A binder for this site on a MutT/Nudix family protein from Bacillales has to cover nonpolar side chains spread over several loops and a helix, while accommodating the charged groups, mostly arginines, that lie among them.

Target sequence: MNAVNTIGCFTIVENDEGKILLVKRKDVPLWDLPGGRLDKHEHPETCAIREMKEETGYHVSIERKIGEYYQPDCRDMQYIYTGKLLGGEPLKEGDETAKIGWFHPSRLPLFMVPHRRKQINHFSKQPSTLIKETLITPYVIKLLRKRV

The starting design, an 89-residue helical minibinder: MAETYEERFERAMRRAWRLLRERYRENPRLRRENPEEEFLAGFGEEDEEFDPDEAQSRLLELGRLQRRARREGRAVINLEELMEEVEEE

Modelled complex:
Amino acid sequence: MNAVNTIGCFTIVENDEGKILLVKRKDVPLWDLPGGRLDKHEHPETCAIREMKEETGYHVSIERKIGEYYQPDCRDMQYIYTGKLLGGEPLKEGDETAKIGWFHPSRLPLFMVPHRRKQINHFSKQPSTLIKETLITPYVIKLLRKRV
Amino acid sequence: MAETYEERFERAMRRAWRLLRERYRENPRLRRENPEEEFLAGFGEEDEEFDPDEAQSRLLELGRLQRRARREGRAVINLEELMEEVEEE
């Protein structure tokens, strides 16, 4: 049995033009899905909604979970949800967010957090069952950890 | 002569890593204080097959290392400026 160290909750929101909401992070200037780490005793859907509000200013309701993506090396679980935009005012800049933007899935930003492009592609295929996938740690990262 | 997204992505990522290597080569303090970051910057230089997941993972890991370096008062690279430079092409 693999113990999970961390859980991240991320939400795909699509507007009427078919564009996906993304956030550009301040600490690592990469585009990401709105989301973040689950707090202790927090329900995953609550986390997804909280992170959306904090990072973008938007209020969403969660429609469903489309996938669970697990990275065994760090025992990190990523839940990917779909959400419906309910309202709110878009933030220009947040504590962890440099900016937000709406992107067609066919023209995603070049510099994105790993695996987000794959996860958005899975969403675009309209899966009928929950996706469960193992995320692979790249060889260079494994080598880095051994150098010490 | 239209460039596909994948070709544009590969070109941008290779350029980003080339600029990173140059920054480490030119700044002994960065190298001395941040050996893990230097290792990432030097990995997979000119003749390796491109792997988009690896390229993105290296950038994320570099960012995490720089956040730690900043907390500890070590030298850091301005990643946002570097990525903006790459995107302007």

All structures and binding effects here are computed predictions, and experiments could show otherwise. Each mutant is made from, and compared with, the current lead, which at first is the starting design.

The mutant carrying E80A and M83F in helix 5 has lower predicted affinity than the current lead. Binder Glu80 rests against target Pro29, which alanine hardly reaches. Phenylalanine at 83 keeps methionine's contacts with target Pro29 and Phe111 but loses Leu30. The two effects cannot be separated, and the pair is dropped.

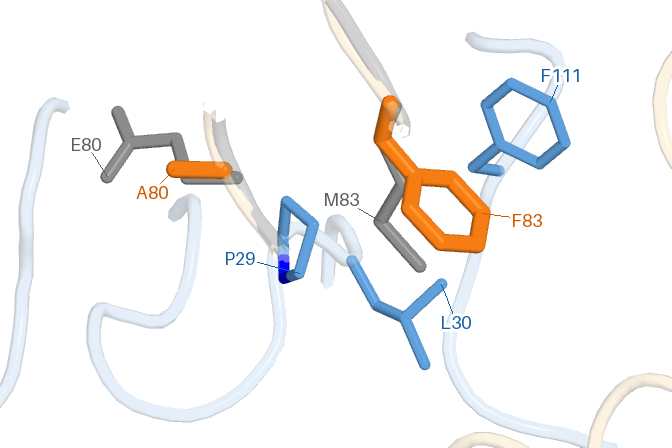
E80A and M83F near target Pro29, Leu30 and Phe111, with old side chains gray, new ones orange and target residues blue. The close-ups each come from a single predicted structure, whose polar contacts are dashed; some don't hold up in repeat predictions, and the text doesn't count them.

With E6L in helix 1, predicted binding goes down. The glutamate only grazes target Arg117, and leucine finds no lasting partner. Removing a negative charge near that arginine may explain the decline, and the binder keeps Glu6.

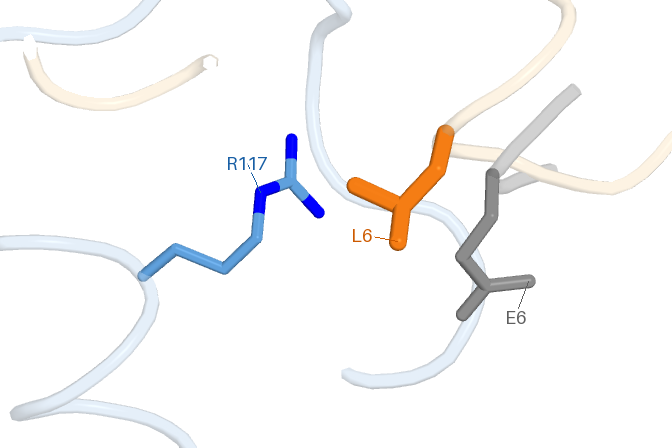
E6L beside target Arg117.

The L59K mutant looks like a large step backward in predicted binding. Binder Leu59, in helix 4, lies against target Leu30 and Phe111, whereas the lysine version cannot be placed reliably on the target. A charge is probably costly to bury in this nonpolar patch, and leucine stays.

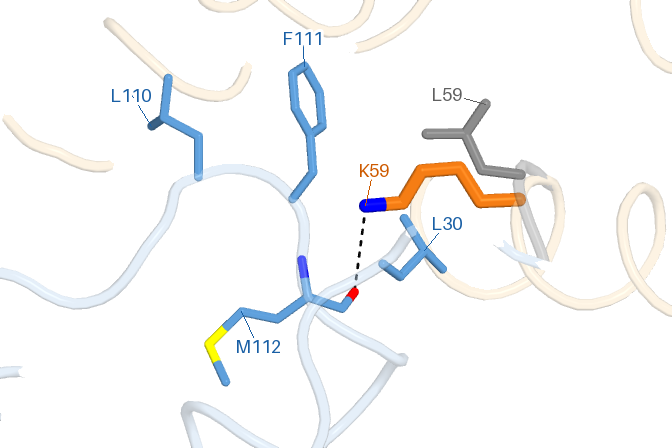
L59K with target Leu30, Leu110, Phe111 and Met112.

Substitution F43V, in a binder loop, decreases predicted affinity and is discarded. Phenylalanine reaches target Val140, but valine, presumably too short, holds no contact. The binder also shifts, and its Glu36 and Leu40 leave target Leu144.

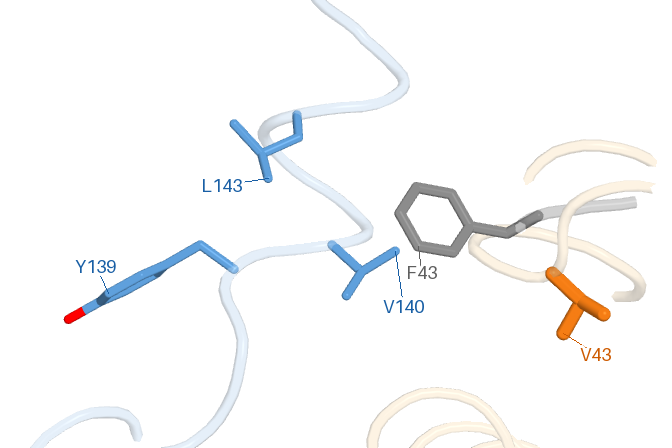
F43V near target Tyr139, Val140 and Leu143.

When F39D is made in helix 3, modelled binding falls. The ring lies against target Leu143, Leu144 and Arg147, and aspartate engages none of them. The binder moves and sheds further contacts with target Val140 and Leu144, suggesting that this helical surface needs nonpolar bulk opposite it. Binder Phe39 is retained.

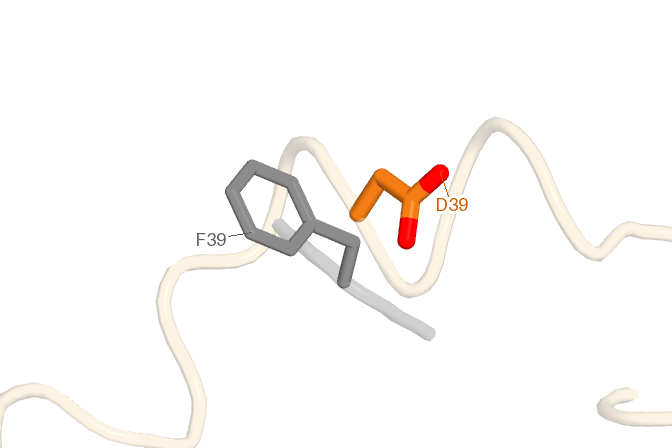
F39D, with the old binder superimposed on the new pose.

The F9Y and Q56A mutant looks like an improvement in predicted binding and becomes the current lead. Tyrosine in helix 1 meets target Leu110 as phenylalanine does. Alanine in helix 4 gives up glutamine's hydrogen bond to the backbone of target Met112 but stays against Pro114. The binder repositions, bringing its Ala12 onto target Phe111 and its Leu60 onto target Arg25 and Val113, while some contact with target Leu30 and Leu144 is lost. A smaller residue at 56 may let the helix settle better, though neither substitution is tested alone.

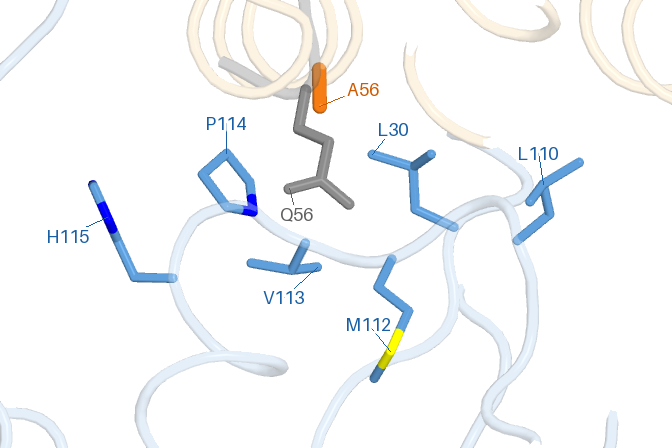
Q56A among target Leu30, Leu110, Met112, Val113, Pro114 and His115.

The mutant combining L65A and R68E matches the current lead in predicted affinity and is not adopted. Neither helix 4 position holds a steady contact with the target before or after, which probably explains why even a charge reversal is tolerated.

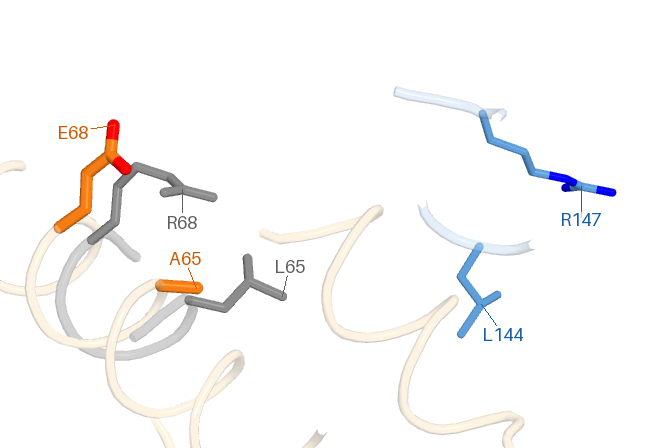
L65A and R68E with target Leu144 and Arg147.

With M83F alone, predicted binding goes up, and this mutant becomes the current lead. Both side chains touch target Pro29 and Phe111, so the partners themselves do not explain the gain, but a rigid aromatic ring may fit those two rings better than flexible methionine. Elsewhere, binder Phe39 gains contact with target Val140 and Leu144, and binder Leu40 with the latter. The earlier decline alongside E80A could reflect either the missing glutamate or the different background.

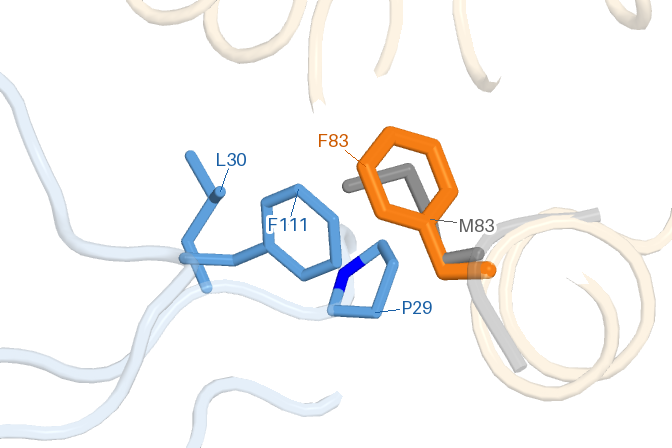
M83F beside target Pro29, Leu30 and Phe111.

Substitution R64W in helix 4 leaves predicted affinity about level and is not kept. It removes a positive charge near target Arg145 and lays an indole against Arg145 and Val148. Binder Phe39 and Leu40, however, lose their new contacts, which may offset any benefit.

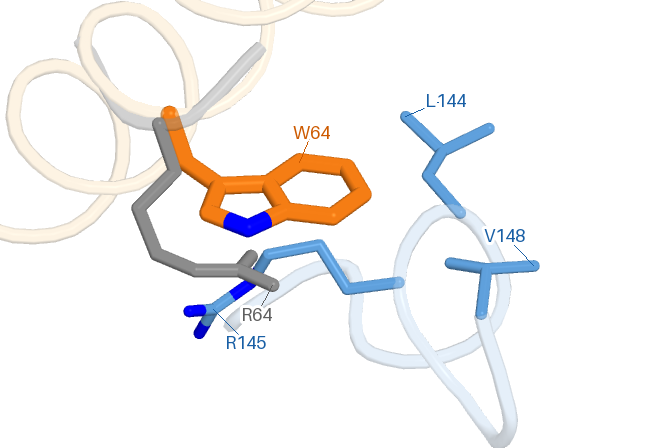
R64W near target Leu144, Arg145 and Val148.

When L59Q and F83I are made together, modelled binding drops. Binder Leu59 touches target Val28 and Leu30, while glutamine retains only Leu30. Isoleucine at 83 still meets target Pro29 and Phe111. Polarity at 59 would be consistent with the lysine result, but loss of the ring at 83 could also contribute. Neither is carried forward.

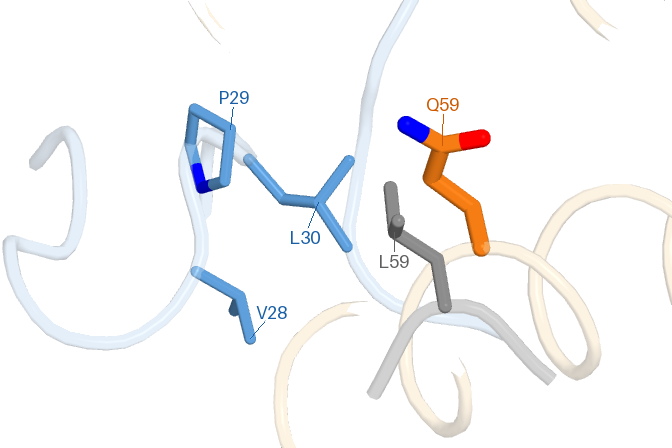
L59Q with target Val28, Pro29 and Leu30.

The E54A mutant looks neutral for predicted binding, and the current lead stands. Alanine in helix 4 preserves glutamate's contact with target Pro138 and adds Tyr139, so the carboxylate appears dispensable. Binder Phe39 and Leu40 again disengage from target Leu144 without an evident net cost.

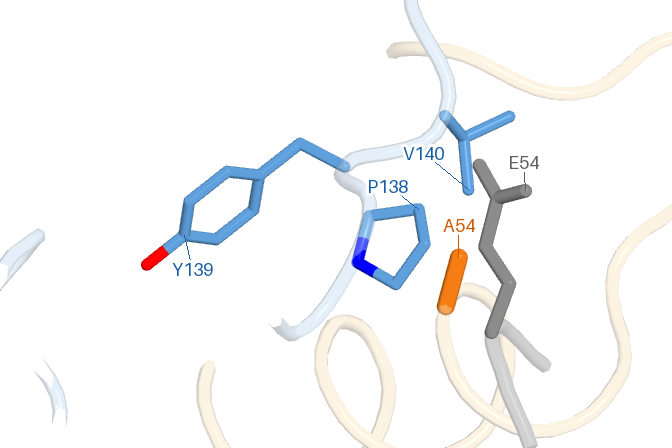
E54A beside target Pro138, Tyr139 and Val140.

The mutant with L79F and F83M, both in helix 5, has reduced predicted affinity and is set aside. Phenylalanine at 79 adds target Val28 to leucine's contact with Pro29, and methionine at 83 keeps target Pro29 and Phe111. Undoing M83F is a plausible cause, although a cost from the larger residue at 79 cannot be excluded.

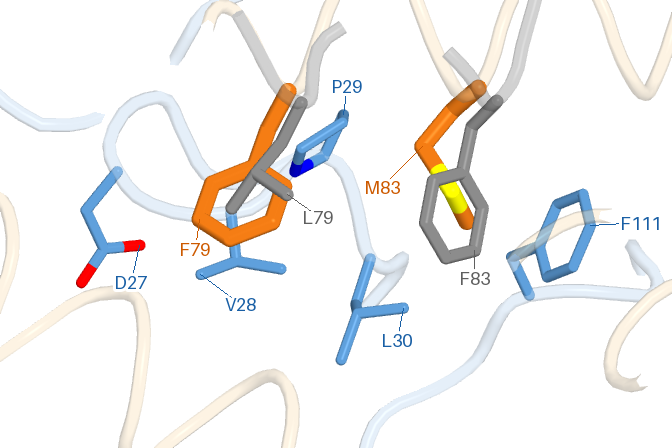
L79F and F83M with target Asp27, Val28, Pro29, Leu30 and Phe111.

With Y9R, predicted binding stays about the same, and tyrosine remains. Arginine rests on target Leu110 just as the ring does, perhaps using the nonpolar stretch of its side chain.

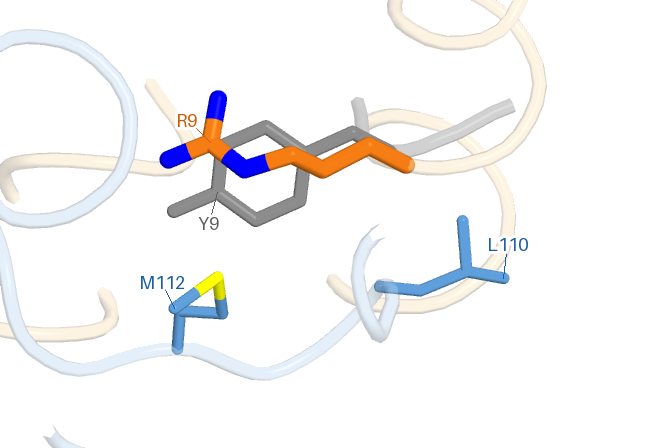
Y9R near target Leu110 and Met112.

The F39W and E54M mutant looks like an even trade in modelled binding and is not taken up. Tryptophan contacts target Arg147 in place of Val140 and Leu144, while methionine exchanges target Pro138 for Tyr139, Val140 and Leu143. This new nonpolar contact may balance the losses, which include binder Leu60 leaving target Val113 and Pro114.

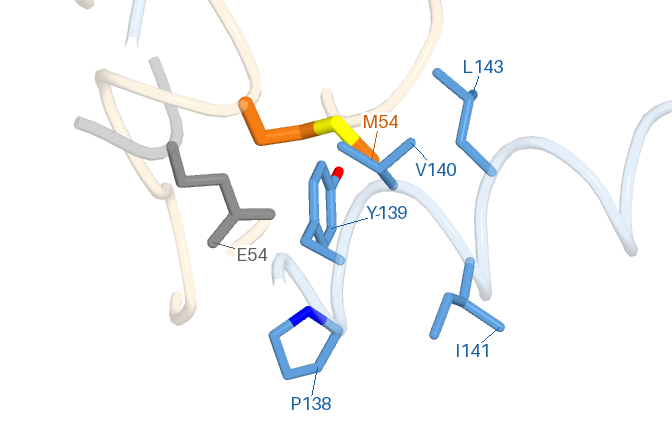
E54M among target Pro138, Tyr139, Val140, Ile141 and Leu143.

Substitutions Y9F and F39P together lower predicted affinity, and both are rejected. Phenylalanine at 9 keeps target Leu110 and adds Phe111, but proline at 39 gives up target Val140 and Leu144 and only brushes Arg147. Proline removes bulk and may distort helix 3, making it a likely contributor, though its effect is not isolated.

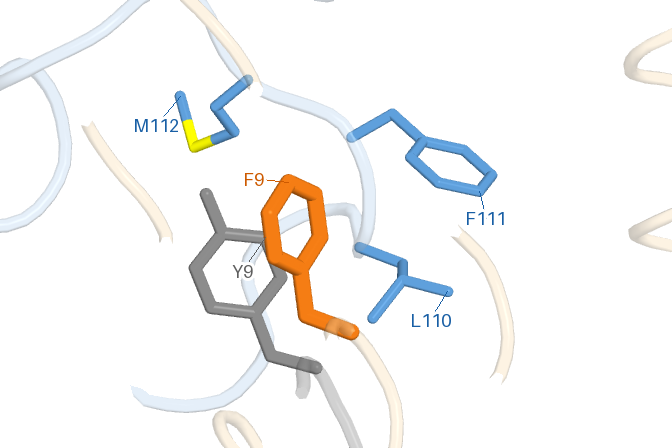
Y9F with target Leu110, Phe111 and Met112.

When A12M and E54D are introduced, expected binding holds roughly steady, leaving the current lead in place. Methionine in helix 1 touches the same target residues as alanine, Leu110 and Phe111. Aspartate loses target Pro138 and merely skims Tyr139 and Val140. Both effects may be small, or they may cancel.

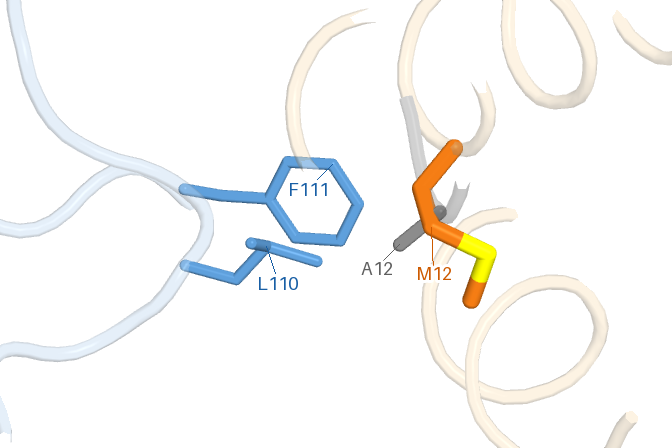
A12M beside target Leu110 and Phe111.

The E36D mutant looks equivalent to the current lead in predicted binding and is not retained. Binder Glu36, in helix 3, forms a salt bridge with target Arg147 that the shorter aspartate does not sustain. The bridge seems to contribute little, possibly because water competes for both charges.

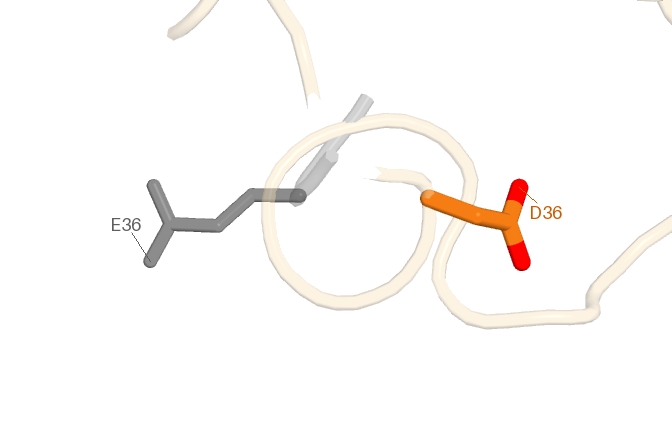
E36D, with the old binder overlaid on the new pose.

The best design overall carries F9Y, Q56A and M83F. It is predicted to bind far better than the starting design, and its interface is modelled with confidence.

Final sequence: MAETYEERYERAMRRAWRLLRERYRENPRLRRENPEEEFLAGFGEEDEEFDPDEAASRLLELGRLQRRARREGRAVINLEELFEEVEEE

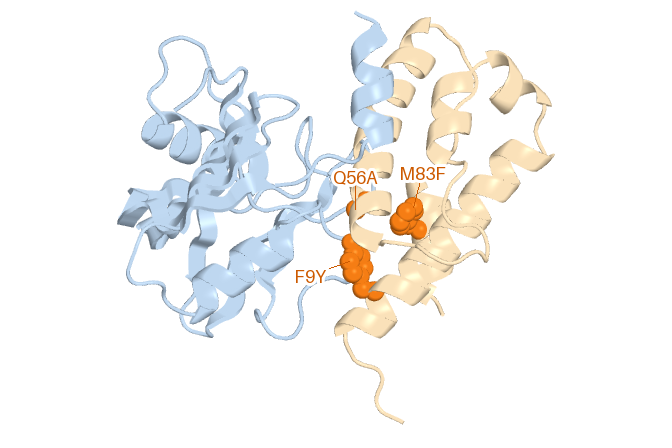
The final complex, with the target pale blue, the binder pale orange and the side chains changed by F9Y, Q56A and M83F as orange spheres.

The predictions favor a binder that covers the target's loops with nonpolar side chains: leucine at 59 against target Val28 and Leu30, and phenylalanine at 83 against target Pro29 and Phe111. They also favor a small alanine at 56 against target Pro114, at least when introduced with tyrosine at 9, even at the price of a hydrogen bond. Binder Tyr5 and Leu60 contact the same loops, and binder Arg67 and Glu80 pair with target Asp27 and Lys24, respectively, but none of these is varied alone.

Facing the target helix that bears Val140 and Leu144, the predictions favor aromatic bulk at binder positions 39 and 43, and near target Arg117 they favor glutamate at 6. Binder positions 9, 36, 54, 64, 65 and 68 each accept some change. The substitutions to avoid are a charge, and probably any polar group, at 59, aspartate and probably proline at 39, a smaller side chain at 43, and a nonpolar replacement for the acid at 6.